Side-chain recognition between an antibody Fv and a STAS domain-containing protein

The target is a STAS domain-containing protein from Tateyamaria, with the sequence: MTEQILLPSRLDAKELSAFAPRLTRACSGGQVHLDASNVTHMGALAAQLIIAAARAQYAQGGTLEISAISDRAGRQLAMMGLTPEHLSEGAP

The starting binder is an antibody Fv, a pair of heavy-chain and light-chain variable domains: VH: QVQLVQSGAEVKKPGSSVKVSCKASGYTFTSRPFHWVRQAPGQGLEWIGVIFTASGYTAYNQKFKGRATITADKSTSTAYMELSSLRSEDTAVYYCAREVALSSNPGGFLTVWGQGTLVTVSS VL: QIQLTQSPSSLSASVGDRVTITCSASSSVNFIYWYQQKPGKAPKAWIYKTSNLASGVPSRFSGSGSGTDYTLTISSLQPEDFATYYCQQFDGRAITFGGGTKVEIK

Backbone model:
């Protein structure tokens, strides 16, 4: 089963508190596609949440990938030494 | 479609090292990890370890920790496995394998395998 | 580390027979993968997440189980099913294989 999730434009602490339960429910061992094309604010907390979700997916024999990412969010990840592929790996 | 082409057979002396390569090619290149698995003659499959190519994260079967080193070169789409301090019981066919899917395959399911590389360790 | 014990280690059966192979885990797992390997060839991905057939796998194959005990069943054995079958667990990073079950056709 494939889950498609459009990420909100801001991924600050408030938005992540509202969003995290939805992401957790989608991580049921199928395939998860995160669409980050509208994201304008991507911080370390959001990156950590996505890595944890990808790790949870792999533990259940599932996958998680970033299907699209805005230039701005991509640069914000790069400033943290991260890439969309790095998030999708779910590595410790 | 993804293909894995491994380096050729090797004959090694005890105490030496071997480095086997695995070049990925094909229509779709994914970020899913490379695994290395070996099989001694007449024996079962034995997992050596994994590399996650974006992060560089590796994990090893404890049996091989300290002797096995798995690396990858993203620019050439090639994974490597080096095994040091070789013994005769390391004689085996060494496979690389990936979780690359032709469709939505689950994580940890090795759907693409290289042709195998025979490593013979003899005095 | 989880250990997987397959039984039997080998078997001989006639075409048309029902064959059952077992895979027992040393502690509870959520699912098992299965591979088929013919002599001189790399393993082929066969069954994923306990019961799902990989593309191209004949419907006479099935998988079942939960917890520590899992099975692969061939409902009507065919000559092309001569192979060794391996179970595999996956914990999100590491892989463990069972010892294999060799199926020979009489």
């Amino acid at each position: 089963m494939t889950e498609q999730i459009l990420l909100p434009s801001r991924l600050d602490a408030k938005e992540l508190s509202a969003f995290a339960p939805r992401l957790t429910r989608a991580c049921s061992g199928g395939q998860v596609h995160l669409d980050a094309s509208n994201v304008t604010h991507m911080g370390a907390l959001a990156a950590q949440l996505i890595i944890a979700a990808a790790r949870a997916q792999y533990a259940q024999g599932g996958t998680l990938e970033i299907s699209a990412i805005s230039d701005r969010a991509g640069r914000q990840l790069a400033m943290m030494g991260l890439t969309p592929e790095h998030l999708s790996e779910g590595a410790p | 479609q993804v293909q894995l082409v491994q380096s050729g057979a090797e004959v090694k002396k005890p105490g030496s090292s071997v480095k086997v390569s695995c070049k990925a090619s094909g229509y779709t290149f994914t970020s899913r990890p490379f695994h290395w698995v070996r099989q001694a003659p007449g024996q079962g499959l034995e997992w050596i370890g994994v590399i996650f190519t974006a992060s560089g994260y590796t994990a090893y079967n404890q049996k091989f920790k300290g002797r096995a080193t798995i690396t990858a070169d993203k620019s050439t789409s090639t994974a490597y496995m080096e095994l040091s301090s070789l013994r005769s019981e390391d004689t085996a066919v060494y496979y690389c394998a990936r979780e690359v899917a032709l469709s939505s395959n689950p994580g940890g399911f090795l759907t693409v395998w290289g042709q195998g590389t025979l490593v013979t360790v003899s005095s | 580390q989880i250990q997987l014990t397959q039984s039997p280690s080998s078997l001989s059966a006639s075409v048309g027979d029902r064959v059952t192979i077992t895979c027992s885990a040393s502690s509870s797992v959520n699912f098992i993968y299965w591979y088929q390997q013919k002599p001189g060839k790399a393993p082929k991905a066969w069954i994923y997440k306990t019961s799902n057939l990989a593309s191209g796998v004949p419907s006479r194959f099935s998988g079942s189980g939960s917890g520590t005990d899992y099975t692969l069943t061939i409902s009507s054995l065919q000559p092309e099913d001569f192979a060794t079958y391996y179970c595999q667990q996956f914990d999100g990073r590491a892989i463990t294989f069972g010892g294999g079950t060799k199926v020979e056709i009489k």

Residues are numbered sequentially along each chain. All structures and binding outcomes described here are computational estimates, and none has been measured.

The site combines helices with neighbouring loops. On one side, heavy-chain CDR-H2 meets target Glu85, His86 and Glu89 and extends over target Ala91 and Pro92. On the other, the light chain lies against target Tyr58 and Gln60, while heavy-chain CDR-H3 touches the adjoining target loop at Gly61.

The first round makes heavy-chain Phe52Tyr + light-chain Gly92Trp, and predicted binding is greatly reduced. Originally, Phe52 rests against target Glu89, and Gly92 just grazes target Tyr58 and Ala59. The variant cannot be placed reliably on the target, so its contacts are unknown. There may be too little room for the indole or the added hydroxyl, but their effects cannot be separated. The starting Fv remains the working design.

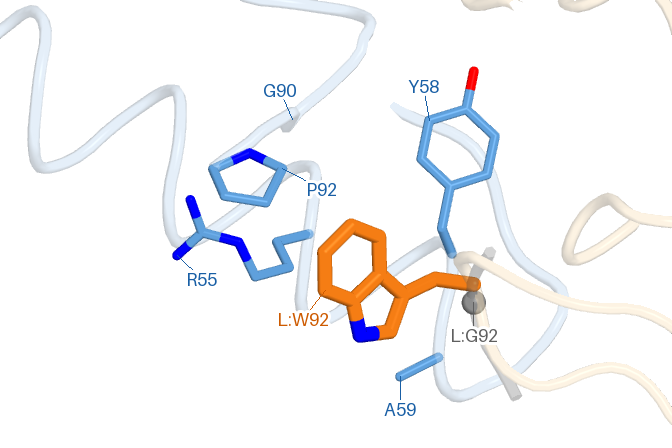
Light-chain Gly92Trp, overlaid on the earlier pose near target Tyr58 and Ala59, with the old side chain gray, the new one orange and target residues blue. These views use one predicted model apiece and draw its polar contacts as dashes; some don't hold up in repeat predictions, and the text doesn't count them.

Light-chain Arg93Tyr + Ile95His, in the second round, is predicted to strengthen binding. Arg93 only brushes target Pro92, whereas Tyr93 packs against target Tyr58 and Pro92 and hydrogen-bonds to target Arg55 and the backbone of Gly90. His95 lightly touches target Tyr58, where Ile95 has no lasting contact. Tyrosine's combination of a flat ring and a polar tip plausibly suits this surface, although neither change is tested alone. Both enter the working design.

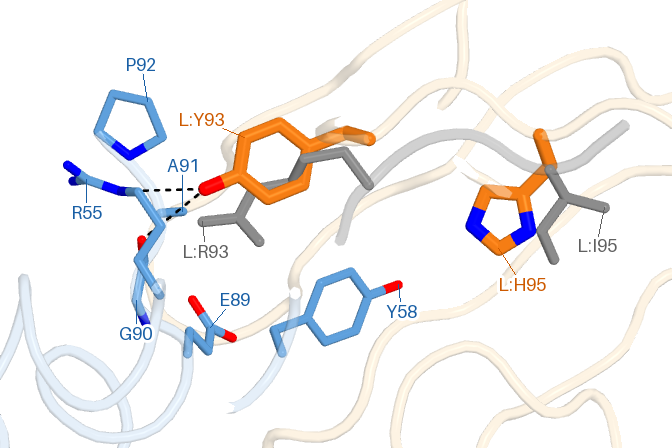
Light-chain Arg93Tyr + Ile95His with target Arg55, Tyr58, Gly90 and Pro92.

The third round combines heavy-chain Ala54Arg + Tyr57Asn + Gly107His and is predicted to be very harmful. In the working design, Ala54 sits against target Glu85 and Glu89, Tyr57 covers target Ala91 and Pro92, and Gly107 shares a backbone hydrogen bond with target Gly61. No dependable model of the new complex emerges. Enlarging two small residues while removing an aromatic ring could disturb any of these contacts, and the set is dropped.

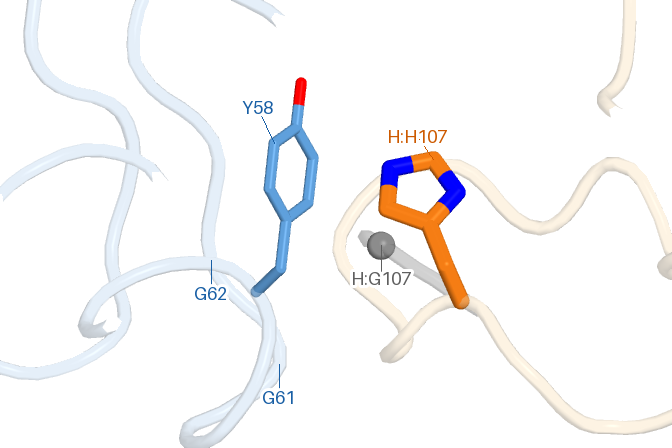
Heavy-chain Gly107His with target Tyr58, Gly61 and Gly62.

With heavy-chain Asn105Asp + Gly107Leu in the fourth round, predicted binding falls sharply. Asn105 has only a glancing contact with target Thr63, while Gly107 holds the backbone of target Gly61. The variant's position on the target is uncertain. Glycine allows close backbone approach and unusual turns, which leucine may prevent, though the new negative charge could also contribute. Neither change is kept.

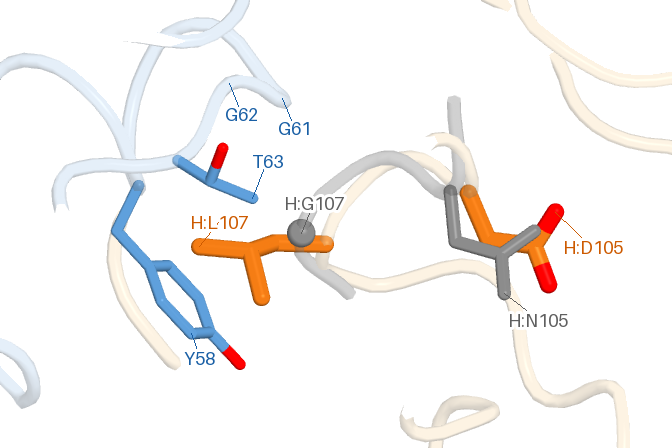
Heavy-chain Asn105Asp + Gly107Leu with target Tyr58, Gly61 and Thr63.

The fifth round, heavy-chain Arg32Gly + Phe52Glu + light-chain Lys49Gly, is predicted to weaken binding severely. Arg32 scarcely reaches target Thr63, but Phe52 lies against target Tyr58 and Glu89, and Lys49 hydrogen-bonds to the target backbone at Gly29 and Gln60. With no trustworthy pose for the variant, the explanation is inferred: Glu52 would put a negative charge beside target Glu89, and Gly49 lacks lysine's hydrogen-bonding side chain. The working design stands.

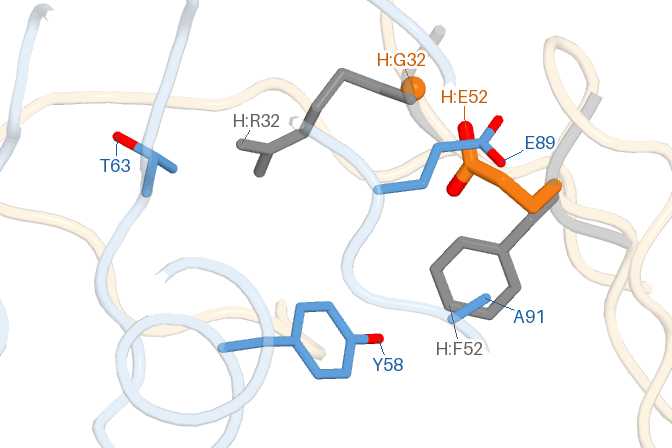
Heavy-chain Arg32Gly + Phe52Glu, overlaid on the earlier pose, with target Tyr58, Thr63 and Glu89.

In the sixth round, heavy-chain Thr111Pro greatly reduces predicted binding. Neither residue at this CDR-H3 position has a persistent target contact. Elsewhere, heavy-chain Pro106 gains packing against target Gly61, and light-chain Tyr93 loses its hydrogen bond to target Arg55. Proline restricts the backbone and lacks an amide hydrogen, so it may alter how the loop is presented. Threonine stays.

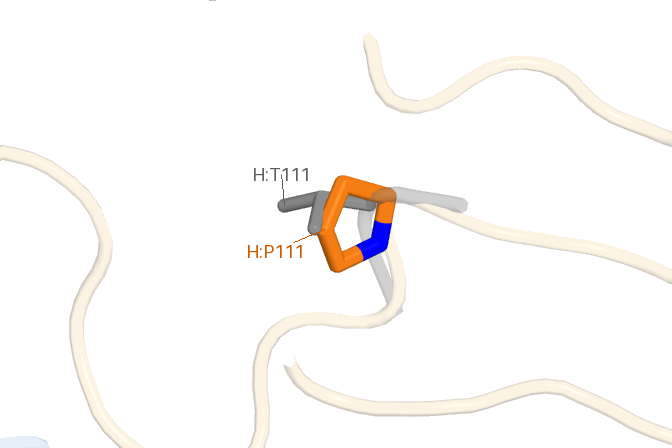
Heavy-chain Thr111Pro, with no target residue close enough to draw.

Heavy-chain Ser104Ile, the seventh round's change, is predicted to be strongly harmful. Serine in this CDR-H3 position skims target Gln31, whereas isoleucine packs against it, and heavy-chain Pro106 also settles against target Gly61. These added contacts do not explain the loss. A branched, nonpolar side chain may suit the loop or its polar neighbour poorly, and it is not retained.

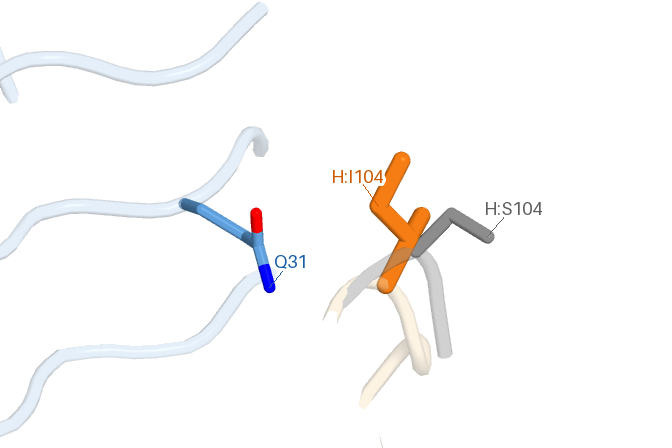
Heavy-chain Ser104Ile beside target Gln31.

The eighth round introduces heavy-chain Glu99Leu + Gly107Ser, and predicted binding is much weaker. Glu99, in CDR-H3, both packs against and hydrogen-bonds to target Tyr58, while Gly107 bonds to target Gly61. Neither replacement keeps a steady contact. The Fv shifts, bringing heavy-chain Pro33 against target Tyr58 and heavy-chain His35 into a hydrogen bond with it. These gains apparently fail to replace the lost CDR-H3 interactions, and the pair is discarded.

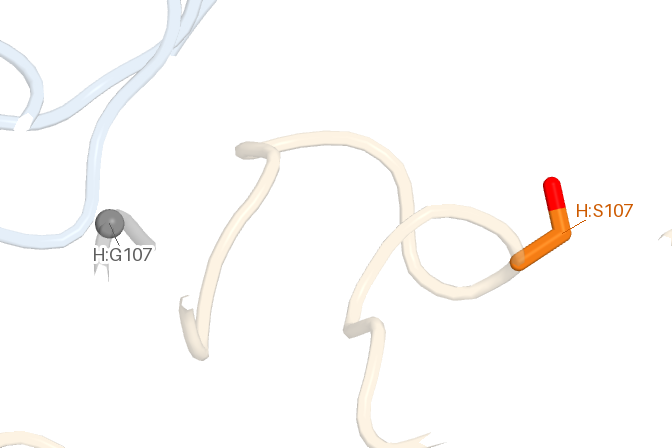
Heavy-chain Gly107Ser, with the old binder overlaid on the new pose and no target residue near enough to draw.

In the ninth round, heavy-chain Phe109Leu + light-chain Phe90His + Ala94Ile improves predicted binding. His90 in CDR-L3 lies against target Tyr58, as Phe90 does, preserving a ring while adding polarity. Heavy-chain position 109 and light-chain position 94 make no stable target contact before or after. The contacts therefore leave the gain unexplained, though better support of the loops is possible. All three changes join the working design.

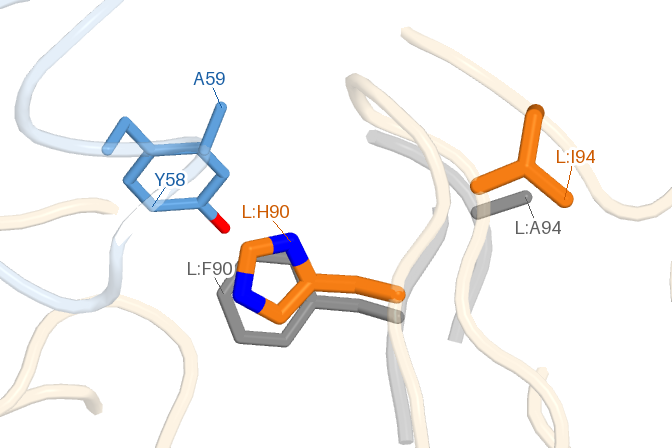
Light-chain Phe90His + Ala94Ile with target Tyr58 and Ala59.

Light-chain Ala54Gln, in the tenth round, is predicted to be harmless, with no clear benefit. Neither alanine nor glutamine at this CDR-L2 position engages the target, which probably explains why the longer polar side chain is tolerated. The working design keeps alanine.

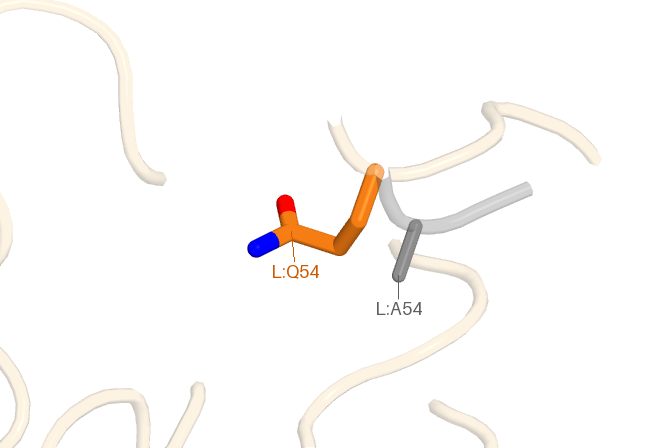
Light-chain Ala54Gln, with no target residue within drawing range.

The eleventh round makes light-chain Asn30Tyr, which is predicted to weaken binding. Asn30 in CDR-L1 hardly meets target Ala59, while tyrosine lies against both Ala59 and Gln60 of the target. The extra packing offers no evident reason for the decline, a reminder that covering more surface need not favor association. Asparagine is retained.

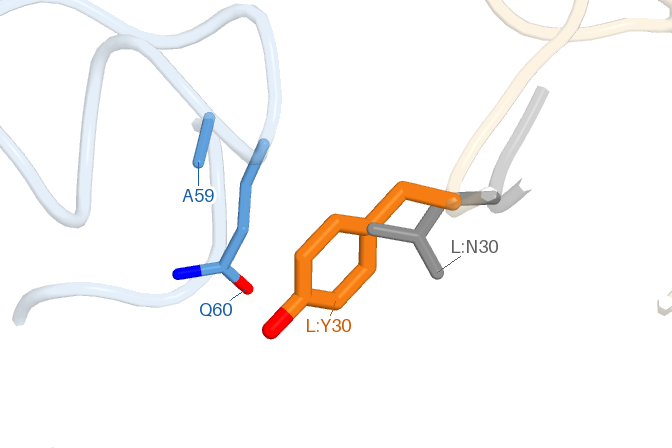
Light-chain Asn30Tyr with target Ala59 and Gln60.

Heavy-chain Gly108Ser leaves predicted binding essentially unchanged in the twelfth round. Serine turns a marginal touch on target Tyr58 into packing, and heavy-chain Leu102 gains a backbone hydrogen bond to target Gln31 and contact with target Thr63. Light-chain Lys49 exchanges its bond to the target backbone at Gln60 for one at Gly61. There seems to be room for a small side chain here, but the change is not carried forward.

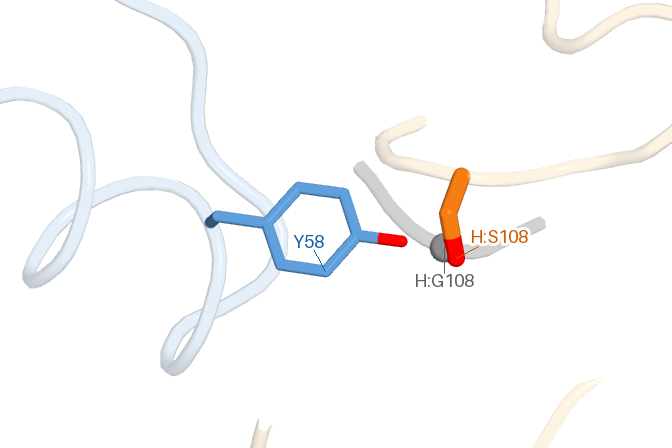
Heavy-chain Gly108Ser beside target Tyr58.

In the thirteenth round, heavy-chain His35Ile reduces predicted binding. His35 in CDR-H1 sits at the fringe of target Tyr58. Isoleucine loses that slight contact, and light-chain Lys49 no longer packs against target Gly61. Histidine may help organize the surrounding binding surface despite its small direct role, and it stays in place.

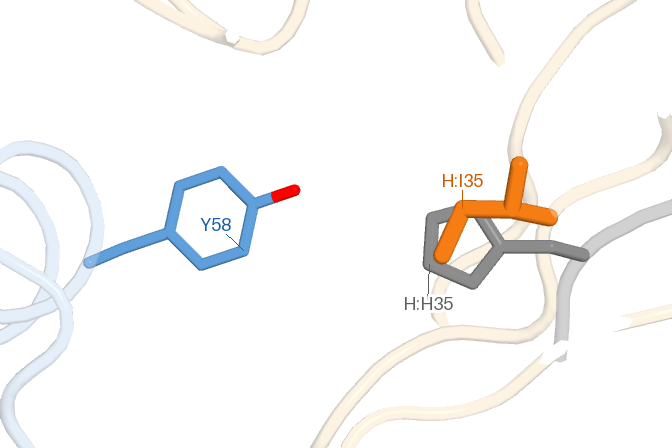
Heavy-chain His35Ile beside target Tyr58.

The fourteenth round pairs heavy-chain Gly107Trp + light-chain His90Gly, and predicted binding drops steeply. Beforehand, Gly107 bonds to the backbone of target Gly61 and His90 rests on target Tyr58. Afterward, no reliable arrangement is found. Tryptophan may crowd a close backbone approach while glycine removes a useful ring, and either could account for the result. Both changes are set aside.

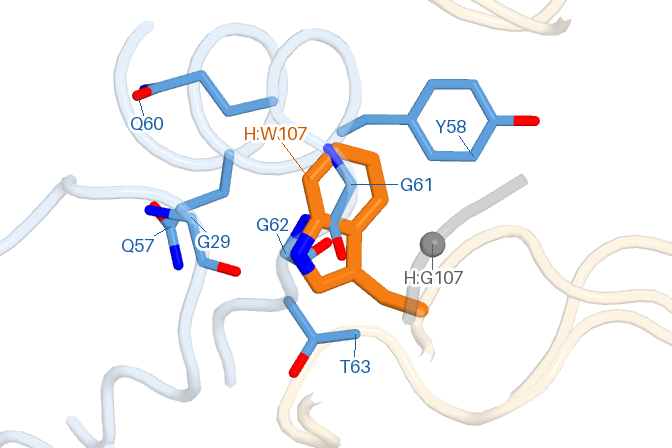
Heavy-chain Gly107Trp, overlaid on the earlier pose, with target Tyr58, Gln60, Gly61 and Gly62.

Heavy-chain Ala54Arg + Pro106His, in the fifteenth round, is predicted to be harmful. Arg54 forms salt bridges with target Glu65 and Glu89 and still meets target Glu85, but alanine's backbone hydrogen bonds to target His86 and Glu89 disappear. Position 106 grazes target Gly61 either way. Heavy-chain Thr53 loses its bond to target Glu89, and light-chain Lys49 its bond to target Gly29. Meanwhile, light-chain Asn30 gains a bond to target Ala59, and light-chain Tyr93 switches from the target backbone at Gly90 to Glu89. Charge pairing may not repay this disturbance of the hydrogen bonds, and the working design is unaltered.

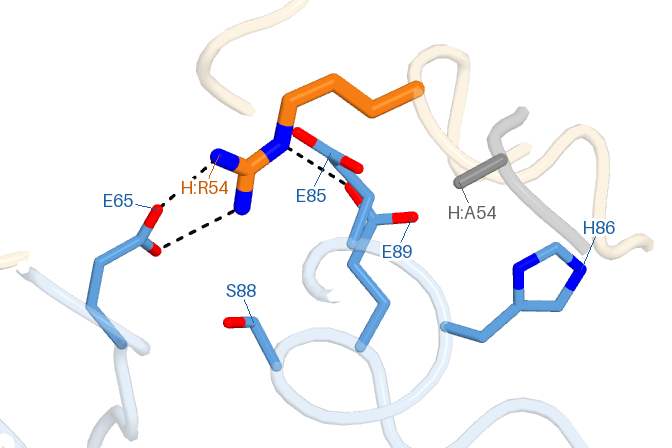
Heavy-chain Ala54Arg with target Glu65, Glu85, His86 and Glu89.

The sixteenth round makes heavy-chain Phe29Ser, which is predicted to be helpful. Neither residue at this CDR-H1 position holds a contact with the target, so the benefit has no direct explanation. Replacing a large ring with a small polar group may let nearby loops settle differently. The change is adopted.

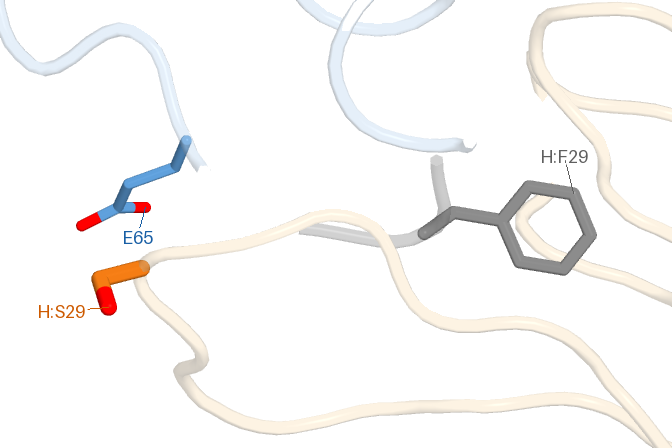
Heavy-chain Phe29Ser, with the old binder overlaid on the new pose and target Glu65 shown.

The best design overall carries heavy-chain Phe29Ser + Phe109Leu and light-chain Phe90His + Arg93Tyr + Ala94Ile + Ile95His. Its predicted binding is greatly improved over the start, and its interface is modelled with confidence. In that model, light-chain His95 hydrogen-bonds to target Tyr58, while light-chain Tyr93 keeps its packing and its bond to target Gly90 but lacks the one to target Arg55.

Its sequence is: VH: QVQLVQSGAEVKKPGSSVKVSCKASGYTSTSRPFHWVRQAPGQGLEWIGVIFTASGYTAYNQKFKGRATITADKSTSTAYMELSSLRSEDTAVYYCAREVALSSNPGGLLTVWGQGTLVTVSS VL: QIQLTQSPSSLSASVGDRVTITCSASSSVNFIYWYQQKPGKAPKAWIYKTSNLASGVPSRFSGSGSGTDYTLTISSLQPEDFATYYCQQHDGYIHTFGGGTKVEIK

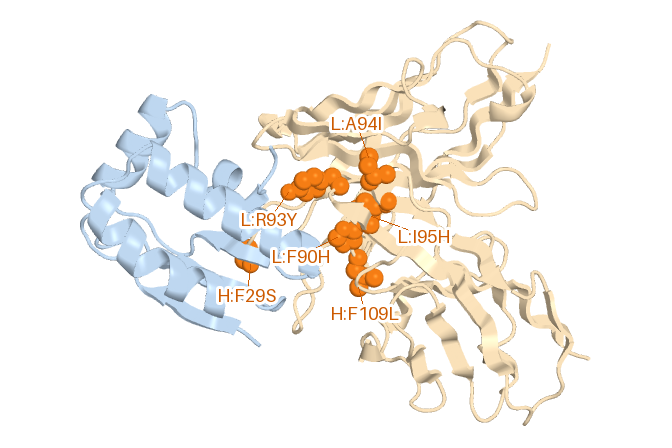
The final complex, with the target pale blue, the binder pale orange and side chains that differ from the start as orange spheres.

For this target, the predictions favor surrounding its Tyr58 with rings and hydrogen-bonding groups, supplied by heavy-chain Phe52 and Glu99 and light-chain His90, Tyr93 and His95. Around target Glu89, they favor compact, neutral residues at heavy-chain positions 53 to 55, whose backbones form hydrogen bonds, with the ring of heavy-chain Tyr57 over target Ala91 and Pro92. Around target Gly61, the favored arrangement has light-chain Phe31 for packing, light-chain Lys49 as a hydrogen-bond donor and glycine at heavy-chain position 107. Every variant replacing that glycine has far weaker predicted binding, although each carries other changes too.

The predictions disfavor proline at heavy-chain position 111, isoleucine at heavy-chain positions 35 and 104, and tyrosine at light-chain position 30. More broadly, they favor preserving the close backbone fit over adding bulk or salt bridges, while leaving room for gains at positions that do not touch the target, such as a serine at heavy-chain position 29.